User: A mostly helical surface that mixes charged, polar and greasy side chains poses a chemical problem: a binder has to cover the nonpolar parts without stranding the rest away from water. The site here is on a barstar (barnase inhibitor) domain-containing protein from Chitinimonas, and the binder is a nanobody.

Target: MPLIRIEFVNVSQVEDFYEQLEGQLELDYEMGHSLDAVYDVLTDTEGTIELVWHDAGFSRVALGDWFLRVMDVLNIVSTERDDLTVTLD

Starting nanobody: EVQLVESGGGVVQPGGSLRLSCAASGFPISRYAMHWVRQAPGKGPEWVSWINWKGDNTLYADSVKGRFTISRDNSKNTLYLQMNSLRPEDTALYYCARTNPNDAMQFPPILEKAYSSQGTLVTVSS

Modelled complex:
Amino acid sequence: MPLIRIEFVNVSQVEDFYEQLEGQLELDYEMGHSLDAVYDVLTDTEGTIELVWHDAGFSRVALGDWFLRVMDVLNIVSTERDDLTVTLD
Amino acid sequence: EVQLVESGGGVVQPGGSLRLSCAASGFPISRYAMHWVRQAPGKGPEWVSWINWKGDNTLYADSVKGRFTISRDNSKNTLYLQMNSLRPEDTALYYCARTNPNDAMQFPPILEKAYSSQGTLVTVSS
Repeated sequence: MPLIRIEFVNVSQVEDFYEQLEGQLELDYEMGHSLDAVYDVLTDTEGTIELVWHDAGFSRVALGDWFLRVMDVLNIVSTERDDLTVTLD
Repeated sequence: EVQLVESGGGVVQPGGSLRLSCAASGFPISRYAMHWVRQAPGKGPEWVSWINWKGDNTLYADSVKGRFTISRDNSKNTLYLQMNSLRPEDTALYYCARTNPNDAMQFPPILEKAYSSQGTLVTVSS
């Protein structure tokens, strides 16, 4: 099974998140830019996912409540699969 | 019925410590990320802290970072907030929150006290 490493760097706008996520996944299609789409793509991705969010405190301030929402989505996915690791730096 | 009951609040002097508890019933907290939120008198709600379902990722508002520690004991279905080095500006009603499982992607249940209870009052004064 592949190892998929996703690193978020300098995420200060919602579109930064989607662009970085999409750019680091090996998708055959364009994913939607919604939290439902994030759940779907992370649930459907095969292999081990190592996700590192650099400077998460900065992103939380810049993104406000939306950041907490994406953290809740990552939490849901992590309860449904054993091979997703999320690290907040 | 889903219920969250906060306790451990009280009156303390600046520099003091308190440990808040949030006892959950009607659902297993082990399936959910949990939040602490506070509301100072006459102010809107302020997000304080977040912890993931297994407790190995945490987040804090800048105003409390280094002083507060969120933790959970899933076997006791209970969430905690250890508050150290308390300041008068920490005076608030503190409550825990879980997002609705079907609404995890909907904005903003944390700010609207979705599934939270009455809270526990913390007063920090000389």

How should I read the comparisons?

Expert: Every structure and binding outcome here is a computer prediction, not a measurement. Each variant is made from the baseline, the best design so far, and compared with it. Numbering runs sequentially along each chain, with no antibody scheme, and all mutations are in the nanobody.

User: L111, in the CDR3 loop, only grazes target D65. Does L111N undermine what the baseline already does well?

Expert: No, it is predicted to keep pace. N111 has no lasting contact with the target, which suggests that the leucine's light touch contributes little. The starting design remains the baseline.

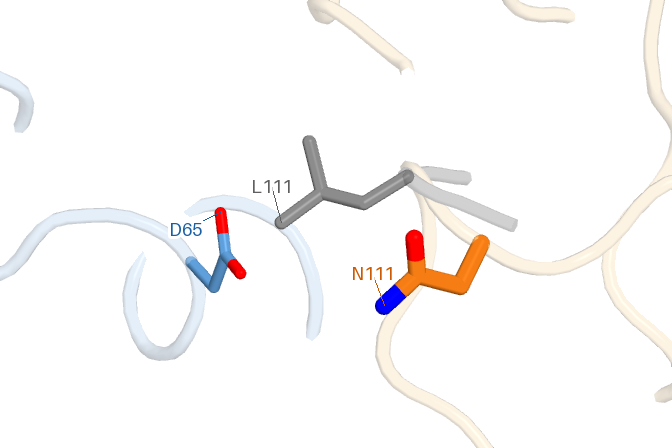
L111N is shown with target D65, with the old side chain gray, the new one orange and the target blue. These views use one predicted model apiece and draw its polar contacts as dashes; the text counts only contacts that most of the models share.

User: A104, also in CDR3, brushes target D72 and I76. Would A104I count as an affinity-maturing mutation?

Expert: No, predicted affinity stays flat. The larger isoleucine settles against target V73 and I76, a reasonable nonpolar match, but the added contact brings no clear benefit. A104 stays.

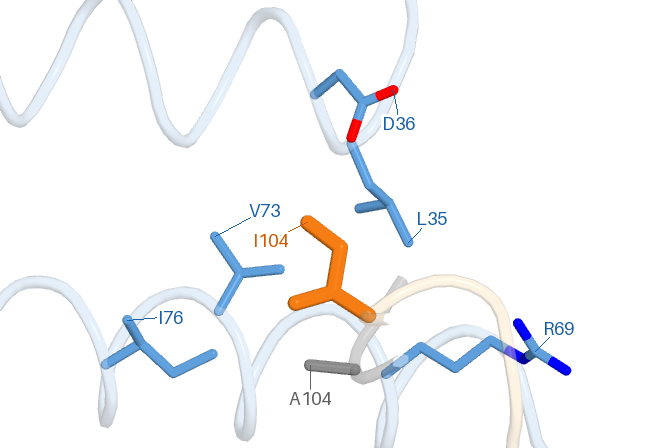
A104I is shown with target L35, D36, R69, V73 and I76.

User: W53 in CDR2 lies against target N75, S78 and T79, with a backbone hydrogen bond to N75 and another hydrogen bond to S78. How does W53Q change binding?

Expert: It sharply erodes predicted binding, so W53 stays. The variant cannot be placed reliably on the target, leaving its contacts unknown. Glutamine can form hydrogen bonds, but it probably cannot replace the broad ring that covers this stretch of helix.

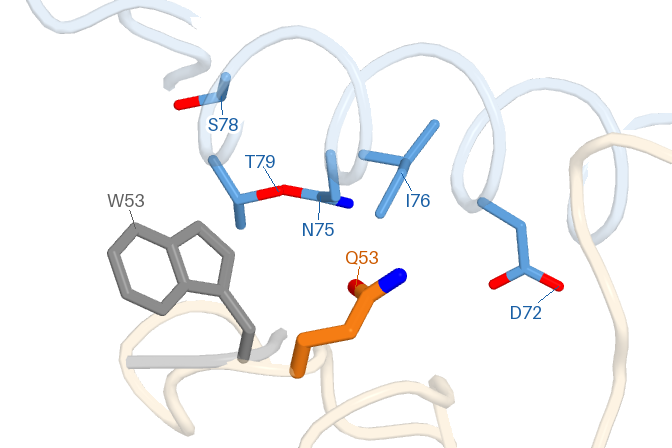
W53Q is shown with target D72, N75, I76, S78 and T79.

User: Q106 in CDR3 has no consistent partner on the target. Say whether Q106W raises binding.

Expert: It doesn't; modelled binding is flat. The tryptophan only skims target D72, so its large ring apparently finds little to bury itself against. The mutation is not kept.

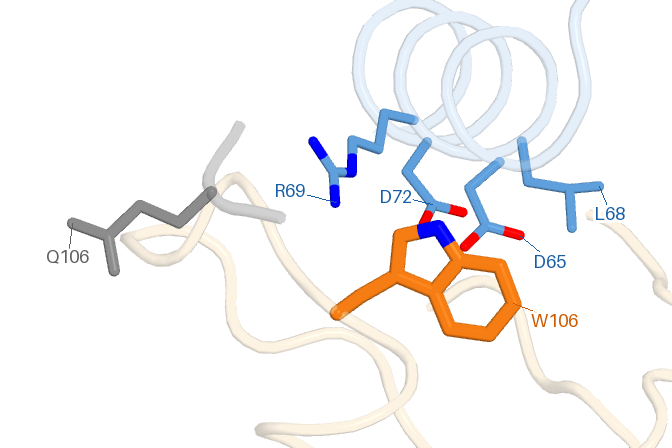
Q106W is shown with target D65, L68, R69 and D72, with the old binder laid onto the new pose.

User: A33 in CDR1 rests against target N75. Is A33Y affinity-enhancing, affinity-reducing or neutral?

Expert: Strongly affinity-reducing, by prediction, and A33 stays. No dependable bound arrangement emerges. Since alanine's methyl group already reaches the target, a tyrosine ring likely has too little room.

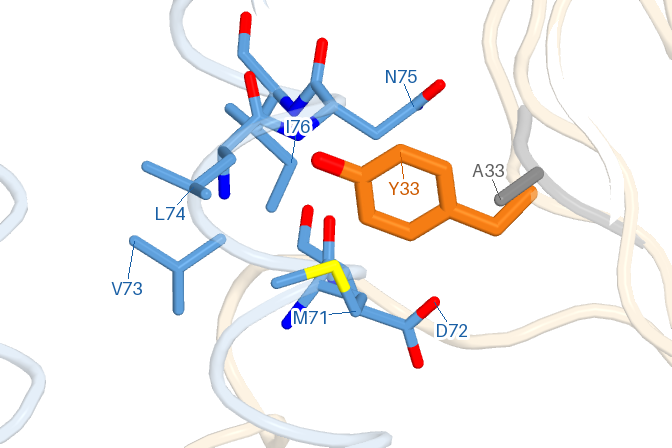
The A33Y variant is laid onto the earlier design's pose, with target M71, D72, V73, L74, N75 and I76.

User: P109 in CDR3 makes glancing contact with target R69. Does P109Q undermine the baseline?

Expert: No, computed binding holds level. Q109 forms no persistent contact, so neither the proline ring nor its brush with the target seems essential. The baseline is unchanged.

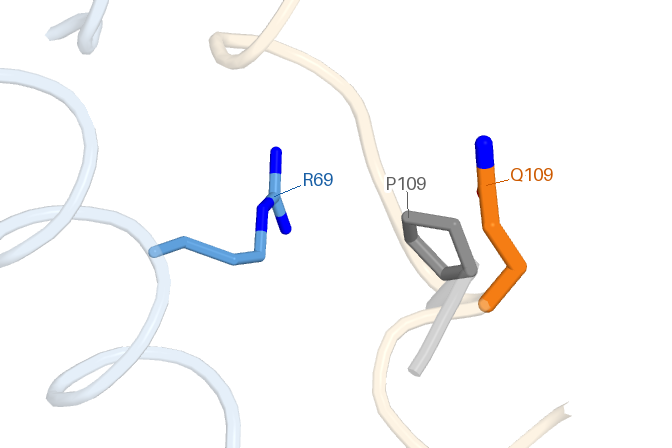
P109Q is shown with target R69.

User: Back at L111, with its faint contact to target D65, would L111G mature affinity?

Expert: No, affinity is expected to stay about the same, and L111 remains. G111 does not engage the target, although binder F107 now leans on target R69. With both asparagine and glycine tolerated, the leucine side chain appears dispensable for the interface.

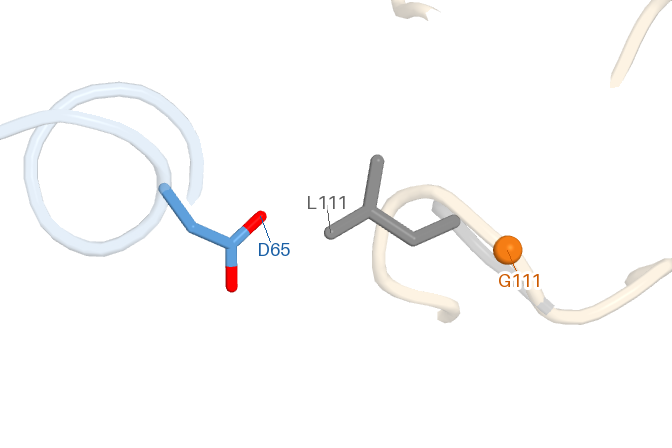
L111G is shown with target D65.

User: T99, near the start of CDR3, just reaches target D72. Briefly, what does T99R do to binding?

Expert: It boosts predicted binding, and this variant becomes the baseline. R99 lies against target D72, while binder F107 gains packing and a backbone hydrogen bond with target R69. A long, positive side chain plausibly suits the acidic aspartate better than a short threonine does, and the contacts farther along the loop may help too.

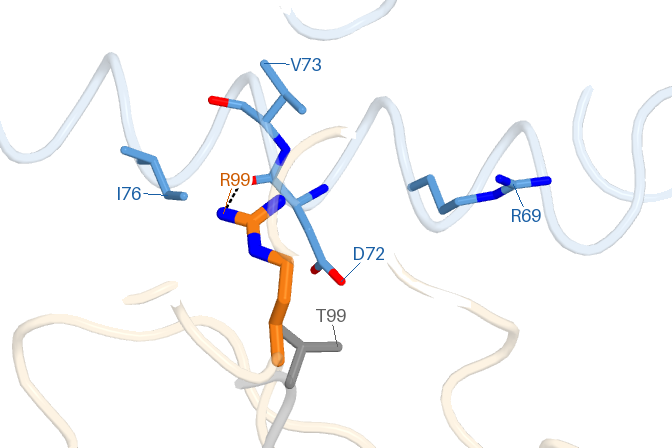
T99R is shown with target R69, D72, V73 and I76.

User: P108 in CDR3 makes no regular contact with the target. Does P108N raise binding?

Expert: It does in the prediction, so P108N joins T99R in the baseline. N108 itself only grazes target D65, but binder R99 gains a salt bridge to that same aspartate. The benefit may be indirect: proline restricts the backbone, and replacing it could let the loop present the arginine better.

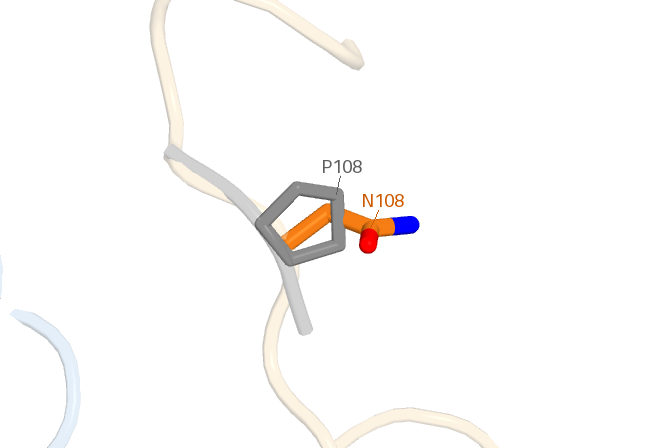
P108N is shown with no target residue close enough to be drawn.

User: R99 now forms salt bridges with target D65 and D72 and presses against target R69 and D72. How would you classify R99Y?

Expert: As affinity-reducing in the model, so R99 stays. Y99 lies against target D72 and I76, but the salt bridges are gone. Aromatic packing apparently does not make up for the lost charge pairing.

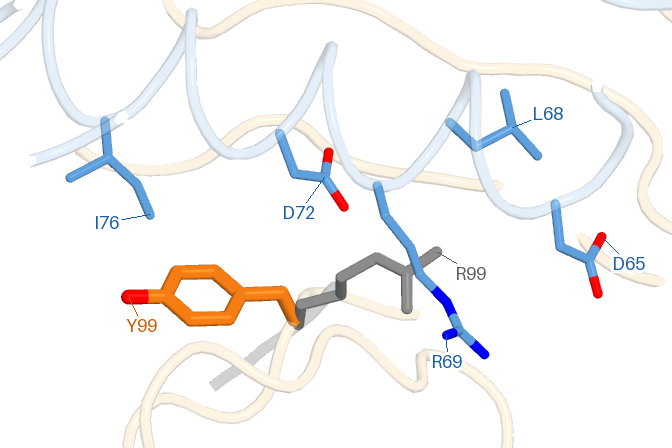
R99Y is shown with target D65, L68, R69, D72 and I76.

User: R99D replaces the same arginine, the partner of target D65 and D72. Does it undermine what the baseline does well?

Expert: Yes, it severely undermines predicted binding and is not kept. D99 puts a negative charge close to target D72. Repulsion on top of the lost salt bridges would explain why aspartate costs more than uncharged tyrosine.

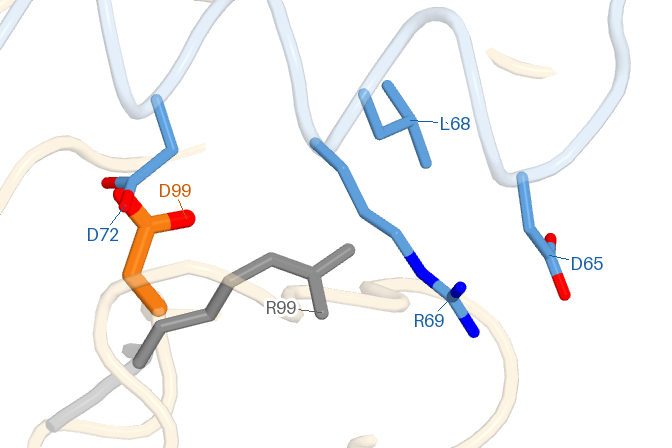
R99D is shown with target D65, L68, R69 and D72.

User: Returning to A33, which sits against target N75, would A33L be affinity-maturing?

Expert: No, it greatly erodes computed affinity, and alanine is retained. There is no trustworthy pose from which to read contacts. With aliphatic leucine and aromatic tyrosine both faring badly, size is the likely shared problem.

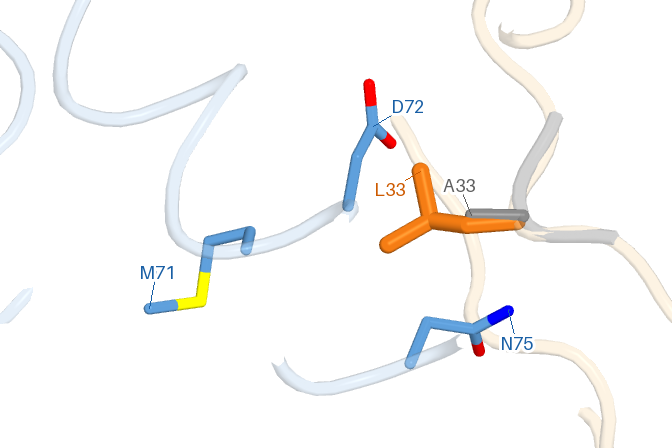
A33L is shown with target M71, D72 and N75.

User: W50, at the base of CDR2, covers target M71 and hydrogen-bonds to target D72. Explain how W50Q changes binding.

Expert: Predicted binding falls steeply, so W50 stays. The variant's placement on the target is uncertain. Tryptophan offers a wide nonpolar face for the methionine and a ring NH for the aspartate; glutamine could supply a donor, but probably not the same fit.

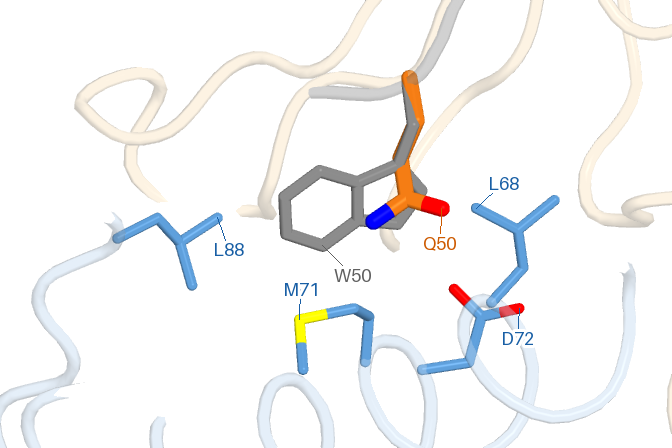
The W50Q variant is laid onto the earlier design's pose, with target L68, M71, D72 and L88.

User: P28 in CDR1 has no sustained contact with the target. Say whether P28T raises binding.

Expert: It does, as modelled, and P28T is carried forward with T99R and P108N. T28 does not engage the target either, but nearby binder R31 gains a backbone hydrogen bond to target N75 and packing against target T79. Replacing the proline may let CDR1 settle closer to the helix.

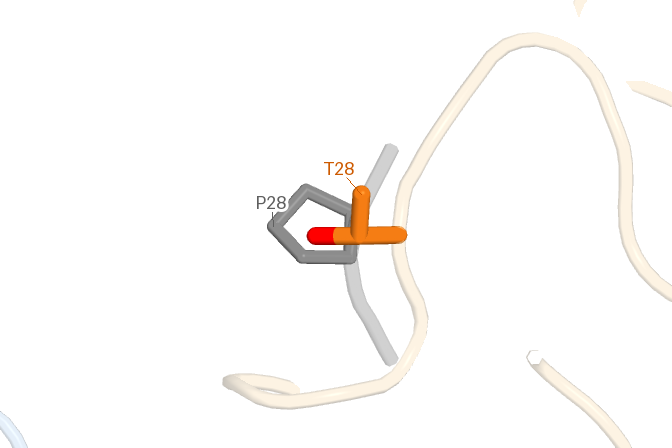
P28T is shown without target residues, as none is near enough to be drawn.

User: W53 still spans target N75, S78 and T79, with hydrogen bonds to N75 and S78. Is W53T enhancing, reducing or neutral for affinity?

Expert: It is predicted to reduce affinity greatly, and the baseline stands. T53 keeps the backbone hydrogen bond to target N75, adds another bond to it and touches target T79, but loses target S78. Binder R31 also loses its hold on target N75 and T79. Taken with W53Q, this suggests that smaller polar side chains cannot stand in for the ring, which may also support neighboring CDR1.

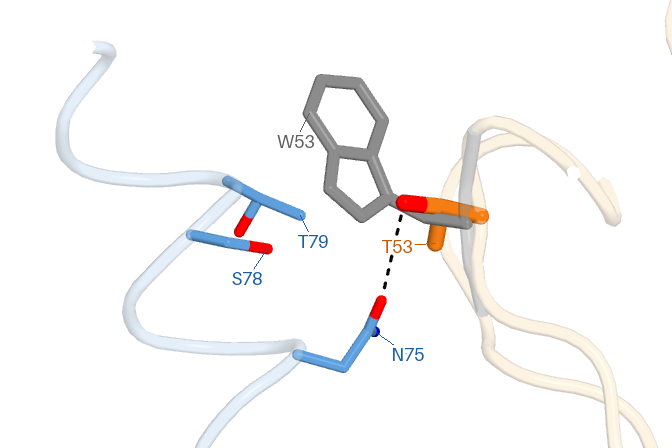
W53T is shown with target N75, S78 and T79.

User: In the current baseline, P109 has no stable target contact. Does P109G undermine anything?

Expert: No, it keeps pace in predicted binding, and P109 stays. G109 brushes target D65 and R69, and binder F107 picks up contact with target L35, without a clear gain. As with glutamine, the position seems tolerant.

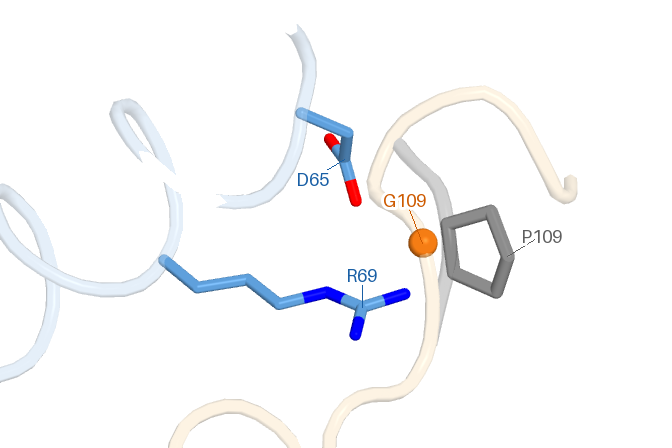
P109G is shown with target D65 and R69.

User: Which design comes out best overall?

Expert: The one carrying P28T, T99R and P108N. Its predicted binding is far better than that of the start, and its interface is modelled with confidence.

Final nanobody: EVQLVESGGGVVQPGGSLRLSCAASGFTISRYAMHWVRQAPGKGPEWVSWINWKGDNTLYADSVKGRFTISRDNSKNTLYLQMNSLRPEDTALYYCARRNPNDAMQFNPILEKAYSSQGTLVTVSS

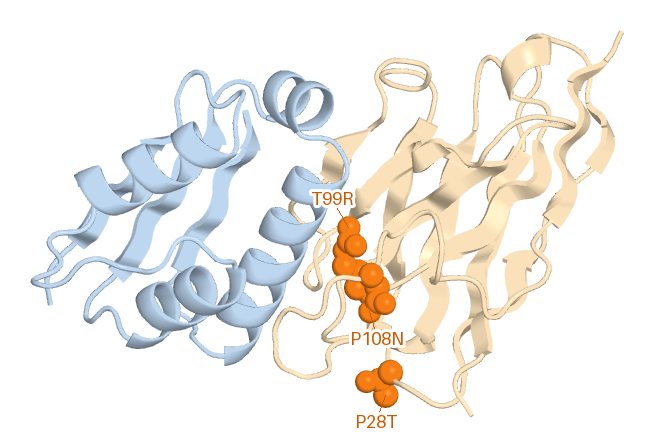
The whole final complex is shown with the target pale blue, the binder pale orange and the side chains changed by P28T, T99R and P108N as orange spheres.

User: What does this target want from a binder?

Expert: The predictions favor tryptophan at binder position 50, against target M71 and D72, and at 53, across target N75, S78 and T79. They favor a small side chain at 33, facing target N75, and a positively charged arginine at 99 to pair with target D65 and D72. Threonine at 28 and asparagine at 108 do better than proline, probably by helping other loop residues reach the target, though removing proline at 109 brings no such gain.

Around that core, binder H35 hydrogen-bonds to target D72, and binder N57 to the backbone of target V86. Binder W47 meets target R60 and L68, binder L59 meets target F67, M71 and L88, and binder M105 meets target L35, D36, Y39 and I76. No variant changes these positions, so their preferences are untested.

The mutations at binder positions 104, 106, 109 and 111 make little predicted difference. What the predictions argue against is bulk at 33, smaller polar replacements for the tryptophans at 50 and 53, and giving up the positive charge at 99, above all for a negative one.